# Shaping a nanobody against a nucleotidyltransferase domain

A tryptophan, the very last residue of the target chain, marks a binding site built from a short strand, a helix bearing lysines and the N-terminal loop. The target is a bacterial polymerase beta nucleotidyltransferase domain-containing protein, and the binder is a nanobody. All structures and outcomes here come from computer models, not measurements.

Target sequence: MSSDHFDIAGIEKQYTKKILALFKNMPAGTSLILFGSRAKGNYREGSDIDLAIKGSGVTLDQRTQWLAEYENLFLPWKLDLVIYELTESQNLKEHIDRVGKQLLRW

Starting nanobody: QVQLVESGGGVVQAGGSLRLSCAASGSNFMVLDSAWYRQAPGNVRRLVAAIDNSGDRINYEDSVRGRFTISRDNAENTVSLQMNSLKPEDTAIYYCNVEVLNLDNYESPESWGQGTQVTVSS

The two are predicted to dock like this:
């Protein structure tokens, strides 16, 4: 397998695996999507990791739990986690739709 | 401990189709990058098709492009290879190969299935 591809731009695979592990056991039809500067390729070393979850049945309580679990990974980047169906920002939805890169699909 | 079980192999006439399946089972794991390999008698094991954890990055060996389709189902932890327009030169033992992320320690070694025979008669 090629080691020169990063699923999350600027994030080494060992850390990406820890991030992906937060989202085990998602319902069929759910997508985890990278957006923001790391999806566009114009990120800085310290840029946030911007993830969206598309799928019915994802709740704000789950988002809170995932963010809490992320903090226990002690990684240097801030995780910005958006539930697509619950966001009211049309500009954010259009951005995700335009630049989003799927990381996992259930 | 994660186990891989391959199925779907068999004997088929040229021009026919088979669907191979590789199901991962165990506790506290996630299937990441996955692939199918094949080994014909007297030859080395060679990549046939690969699919990454996103499902969007797919590679095929040139001789199967357009005839074979790799797919994955993360909810069922399965990786499949739909093989259409089969030719005698596709005769081989087919092996699934998956990167299995252990959710307890974050190690992700590659694992191999046991192999399933595909025989295409002329």

Numbering runs sequentially along each chain, not by an antibody scheme. Every substitution is in the binder and is judged against the template, the best design so far.

## Trial 1

Problem: Binder Met30 in CDR1 rests on target Leu20 and Lys24, while Glu110 in CDR3 has no stable contact. True or false: p.Met30Pro with p.Glu110Gln is predicted to bind less tightly than the template.

Solution: True, far less tightly. The nanobody docks differently, with Pro30 against target Leu104 and Trp106 and Gln110 still unengaged. Losing methionine's flexible reach may unseat CDR1, though neither substitution is isolated.

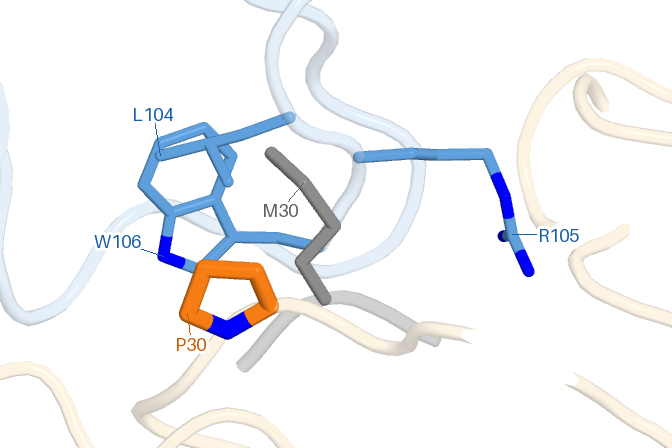
Close-up of p.Met30Pro near target Leu104, Arg105 and Trp106, the old binder overlaid on the new pose (old side chain gray, new orange, target blue). Only one of the repeated predictions is pictured each time, with dashes for its possible hydrogen bonds; the text counts only contacts that most of the models share.

## Trial 2

Problem: Binder Ser54 in CDR2 hydrogen-bonds through its backbone to target Gln102 and to the backbone of Leu103, which it also lies against. Is p.Ser54Asn predicted to be worse at binding?

Solution: Yes, it is worse. Asn54 keeps the Gln102 bond and the packing but loses the backbone pairing, and binder Asn74 stops packing against target Arg105. The larger polar side chain apparently offers nothing in compensation.

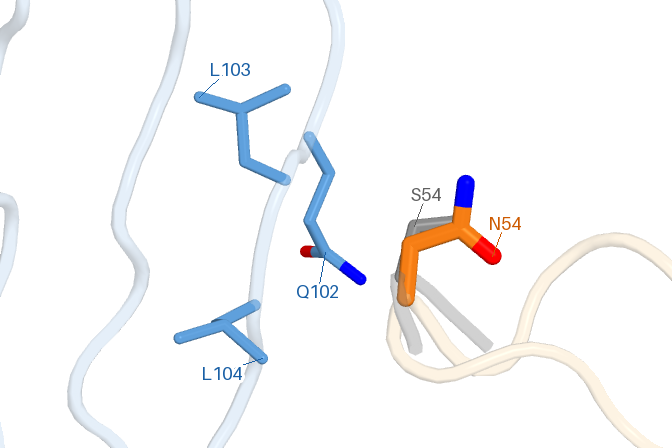
Close-up of p.Ser54Asn with target Gln102, Leu103 and Leu104.

## Trial 3

Problem: Binder Met30 touches target Leu20 and Lys24, and Tyr106 in CDR3 covers target Lys18 and Ala21. In the model, does p.Met30Leu with p.Tyr106Phe tighten or loosen the complex?

Solution: It loosens it greatly. The pose shifts, taking Leu30 to target Leu104 and Trp106, and Phe106 to target Phe6, Lys17, Leu20 and Ala21. Binder Asp104 gains a salt bridge to Lys24, but Ser54 loses its backbone bonds. Even conservative substitutions seem able to pull CDR2 out of register.

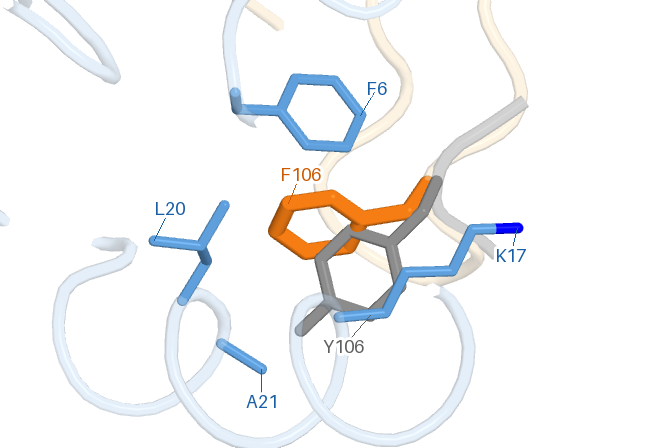
Close-up of p.Tyr106Phe with target Phe6, Lys17, Leu20 and Ala21, the old binder overlaid on the new pose.

## Trial 4

Problem: Binder Asp56 in CDR2 grazes target Gln102, and Leu101 in CDR3 leans on target Lys17. Would you expect p.Asp56Pro with p.Leu101Val to be a gain or a loss for binding?

Solution: Seemingly a large loss, with no reliable docking predicted. Proline may distort CDR2, or valine may fall short of the lysine.

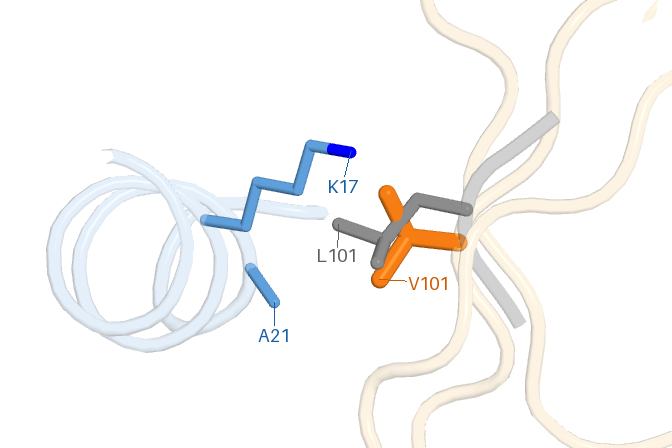
Close-up of p.Leu101Val with target Lys17 and Ala21.

## Trial 5

Problem: Binder Tyr106 covers target Lys18 and Ala21, while Ser108 touches and hydrogen-bonds to target Lys17. True or false: p.Tyr106Phe with p.Ser108Gly weakens predicted binding.

Solution: True, severely, and the model cannot settle on a pose. Both hydroxyls disappear and glycine adds flexibility, which may loosen CDR3's hold on the helix.

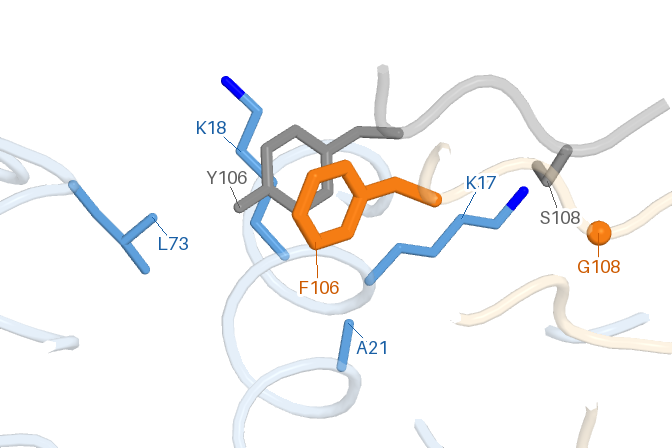
Close-up of p.Tyr106Phe and p.Ser108Gly with target Lys17, Lys18, Ala21 and Leu73.

## Trial 6

Problem: Binder Leu32 in CDR1 brushes target Leu20, and Asp52 in CDR2 sits near the like charge of target Asp7. Is p.Leu32Val with p.Asp52Val expected to bind worse?

Solution: Yes, far worse, with no trustworthy placement. The contacts do not explain this, since removing a repulsion should help. Perhaps the original residues support their loops' shapes.

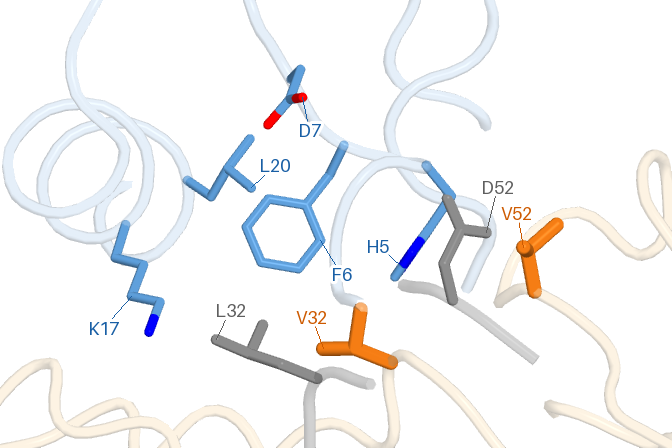
Close-up of p.Leu32Val and p.Asp52Val with target His5, Phe6, Asp7, Lys17 and Leu20.

## Trial 7

Problem: Binder Asn53 in CDR2 hydrogen-bonds to the backbone of target Leu103. Does p.Asn53Ser tighten or loosen the modelled complex?

Solution: It loosens it. Ser53 only skims target Phe6, Leu103 and Leu104. Binder Ser54 loses its backbone pairing, though it now touches target Gln102 and binder Asp52 meets target His5. Serine is probably too short to replace the amide's bond.

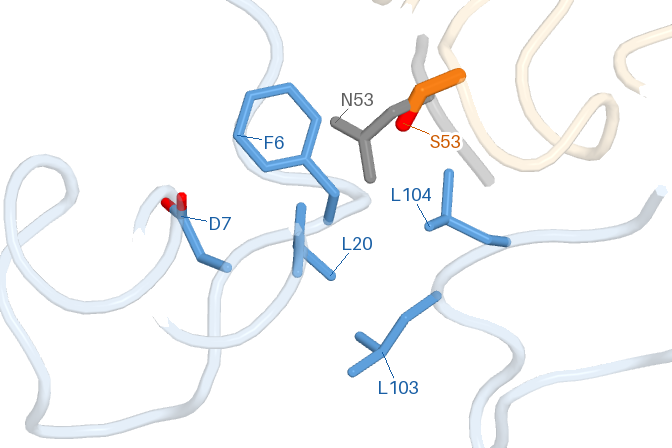
Close-up of p.Asn53Ser with target Phe6, Leu103 and Leu104.

## Trial 8

Problem: In CDR1, binder Asn28 hydrogen-bonds to target Lys24, and Asp33 touches target Met1. In your view, is p.Asn28Glu with p.Asp33Trp a predicted gain or loss?

Solution: Seemingly a heavy loss. Yet Glu28 forms a salt bridge with Lys24, and Trp33 spreads over target Met1, Ser2 and His5. Binder Arg57 no longer packs on His5, possibly crowded out by the indole, but the contacts hardly account for so large a drop.

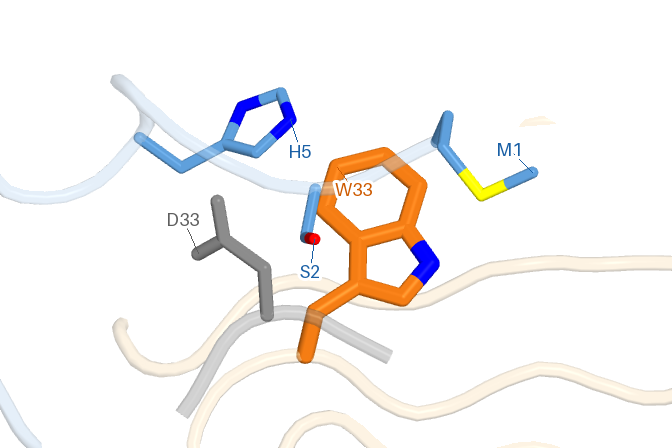
Close-up of p.Asp33Trp with target Met1, Ser2 and His5.

## Trial 9

Problem: Binder Asn53 bonds to the backbone of target Leu103, and Tyr106 lies over target Lys18 and Ala21. True or false: p.Asn53Gln with p.Tyr106Phe binds less tightly in the model.

Solution: True, by a wide margin, and no dependable pose emerges. The longer amide may overshoot the strand, although the missing tyrosine hydroxyl could also be responsible.

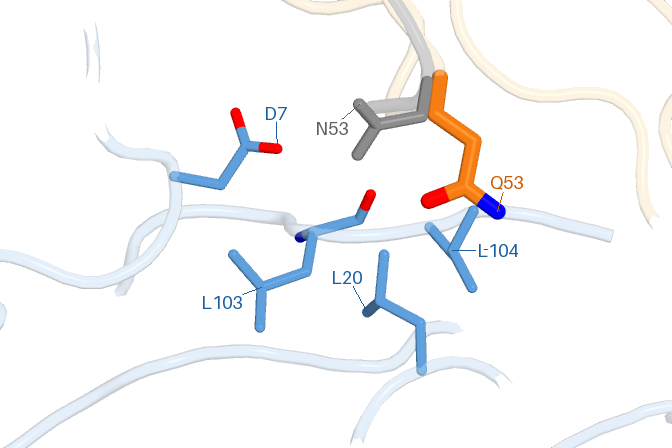
Close-up of p.Asn53Gln with target Asp7, Leu20, Leu103 and Leu104, the variant overlaid on the earlier pose.

## Trial 10

Problem: Binder Asp56 grazes target Gln102, while Arg57 in CDR2 touches and hydrogen-bonds to target His5. Is p.Asp56Ala with p.Arg57Tyr predicted to bind worse?

Solution: Yes, it is worse. Ala56 has no lasting contact, and Tyr57 meets His5 without bonding. Binder Asn53 gains packing on target Phe6 and Leu104, but Ser54 loses its backbone pairing. A rigid ring may suit this spot less than arginine does.

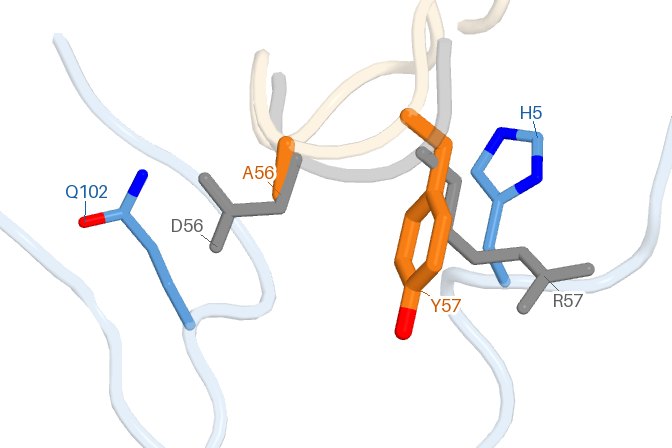
Close-up of p.Arg57Tyr and p.Asp56Ala with target His5 and Gln102.

## Trial 11

Problem: Binder Leu103 in CDR3 sits against target Ala21 and Lys24. In the model, does p.Leu103Val tighten or loosen the complex?

Solution: It tightens it, and this variant becomes the template. Val103 keeps the same partners, and binder Leu101 now reaches Ala21, although Arg57 loses its hydrogen bond to target His5. The smaller side chain plausibly lets CDR3 settle closer to the helix.

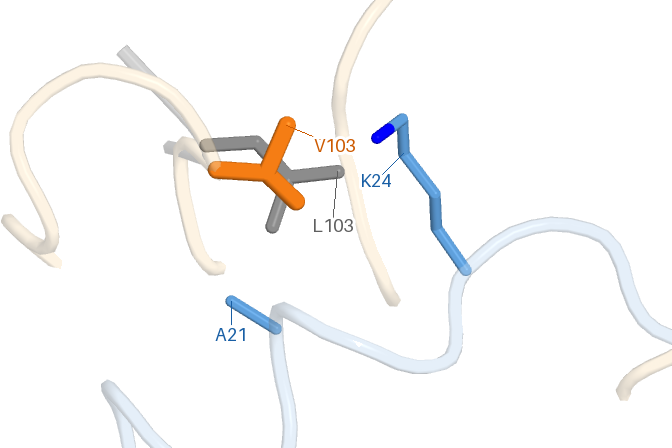
Close-up of p.Leu103Val with target Ala21 and Lys24.

## Trial 12

Problem: Binder Asp56 lightly touches target Gln102, and Tyr106 covers target Lys18 and Ala21. Would you expect a gain or a loss for binding from p.Asp56Pro with p.Tyr106Glu?

Solution: Seemingly a large loss, with the predicted docking uncertain. Glutamate complements lysine's charge but offers no flat surface for the helix, and proline may separately strain CDR2.

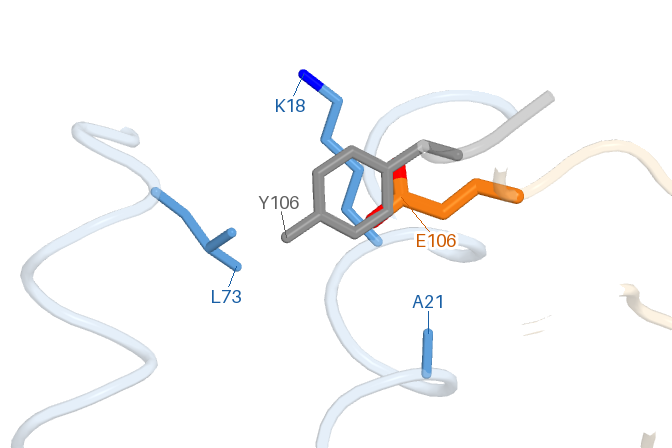
Close-up of p.Tyr106Glu with target Lys18, Ala21 and Leu73.

## Trial 13

Problem: Binder Glu99 in CDR3 forms a salt bridge with target Lys17, and Tyr106 rests on target Lys18 and Ala21. True or false: p.Glu99Asn with p.Tyr106Gly lowers predicted affinity.

Solution: True, drastically, and the model finds no convincing arrangement. Removing both the charge and the ring probably strips CDR3 of much of its grip.

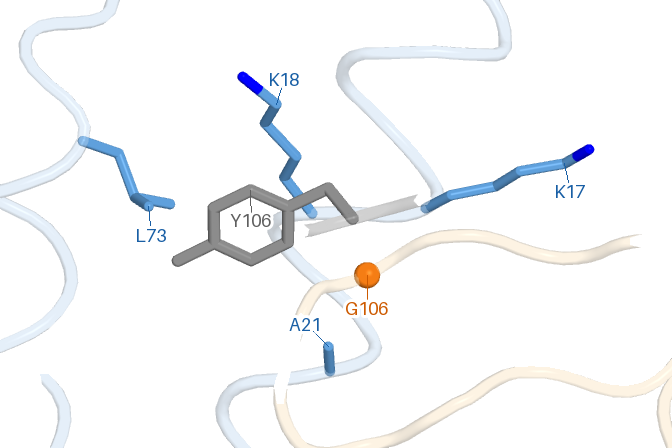
Close-up of p.Tyr106Gly with target Lys17, Lys18, Ala21 and Leu73.

## Trial 14

Problem: Binder Arg57 now lies against target Met1 and His5, while Ser108 touches and bonds to target Lys17. Is p.Arg57Asp with p.Ser108Pro computed to bind worse?

Solution: Yes, far worse, without a credible pose. Aspartate brings negative charge toward an already acidic loop, and proline lacks serine's hydroxyl; either could be the cause.

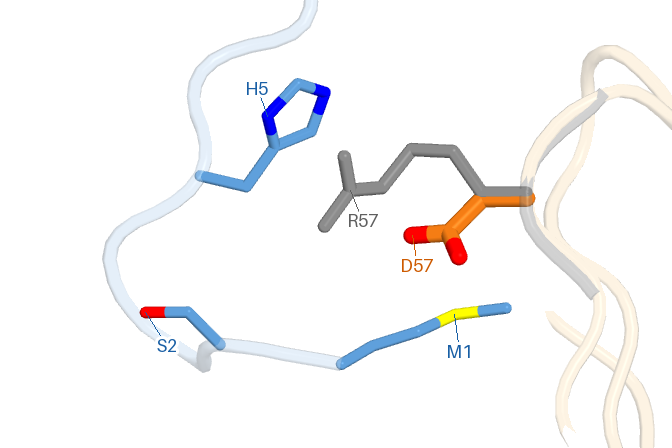
Close-up of p.Arg57Asp with target Met1, Ser2 and His5, the variant overlaid on the earlier pose.

## Trial 15

Problem: Binder Arg57 spans target Met1 and His5. Does p.Arg57His alone tighten or loosen the modelled complex?

Solution: It loosens it. His57 reaches only His5. Binder Asn53 shifts its bond from the backbone of target Leu103 to that of Arg105, and Ser54 loses its bond to target Gln102. Arginine's length and charge may both matter.

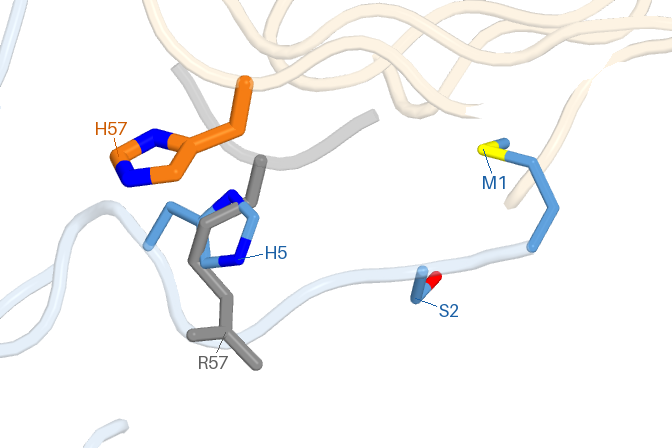
Close-up of p.Arg57His with target Met1, Ser2 and His5.

## Trial 16

Problem: Binder Ser54 makes backbone bonds to target Gln102 and Leu103, while Asp104 in CDR3 has no persistent contact. Is p.Ser54Pro with p.Asp104Leu a predicted gain or loss, in your view?

Solution: Seemingly a gain, and both substitutions join the template. Pro54 trades those bonds for packing along target Gln102, Leu103 and Leu104. Binder Asn53 touches target Leu104 and switches its bond to the Arg105 backbone, Asp56 bonds to Gln102, and Met30 leaves target Leu20. Proline's ring may suit this partly hydrophobic strand. Binder Leu104 remains unengaged, but an indirect contribution cannot be excluded.

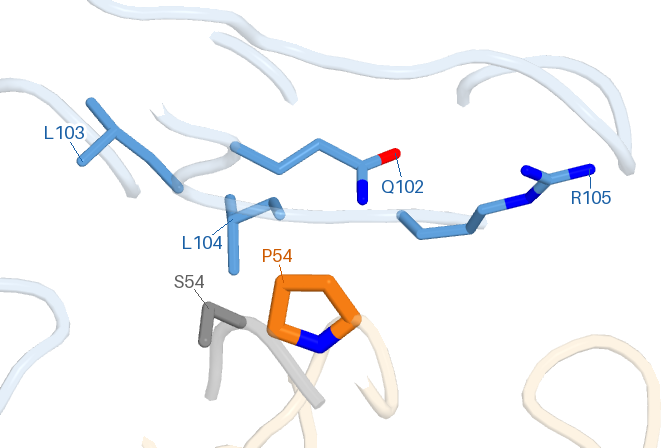
Close-up of p.Ser54Pro with target Gln102, Leu103, Leu104 and Arg105.

## Trial 17

Problem: Binder Asp56 now hydrogen-bonds to target Gln102. True or false: p.Asp56Ser is predicted to bind less tightly than the template.

Solution: False; binding is roughly equal, and the template stays. Ser56 merely brushes Gln102, suggesting that this bond adds little.

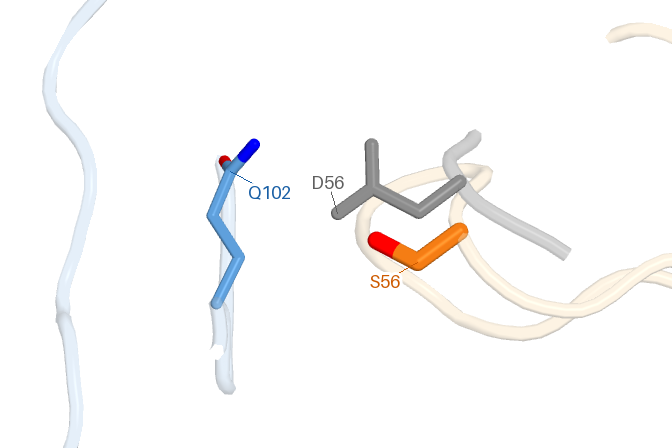
Close-up of p.Asp56Ser with target Gln102.

## The resulting design

The best design carries p.Ser54Pro, p.Leu103Val and p.Asp104Leu. It is predicted to bind far better than the starting nanobody, with a confidently modelled interface.

Final sequence: QVQLVESGGGVVQAGGSLRLSCAASGSNFMVLDSAWYRQAPGNVRRLVAAIDNPGDRINYEDSVRGRFTISRDNAENTVSLQMNSLKPEDTAIYYCNVEVLNVLNYESPESWGQGTQVTVSS

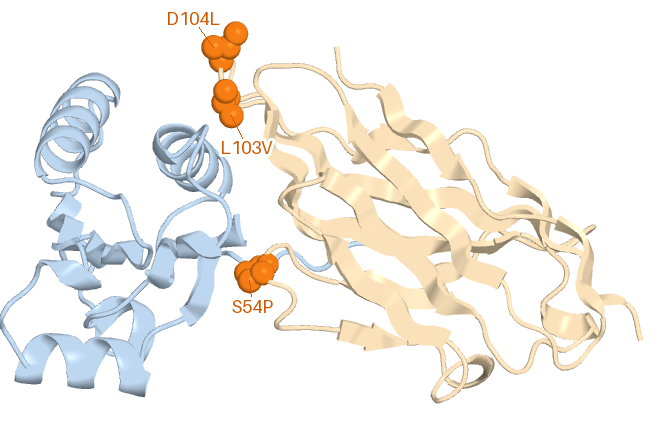
The whole final complex, with the target pale blue, the binder pale orange and side chains that differ from the start as orange spheres.

## What this target wants

On the target helix, the predictions favor surrounding Lys17 with an acid at binder position 99, a leucine at 101 and a small hydroxyl at 108. Binder Tyr106 covers Lys18 and Ala21, while Met30 and a compact valine at 103 rest on Ala21 and Lys24. Except for the valine, these preferences come from paired substitutions and remain tentative.

Along the target strand, the predictions favor asparagine at binder 53, bonding to exposed backbone, and proline at 54, tested only alongside leucine at 104. Framework Asn74, never varied, holds target Arg105 and Trp106. Binder position 56 accepts aspartate or serine, and 57 prefers arginine beside target His5.

The models argue against shortening binder Asn53 or replacing Arg57 with histidine. They also disfavor every tested pair that alters binder Met30 or Tyr106, puts proline at 56 or 108, or brings tryptophan to 33, even when new contacts appear.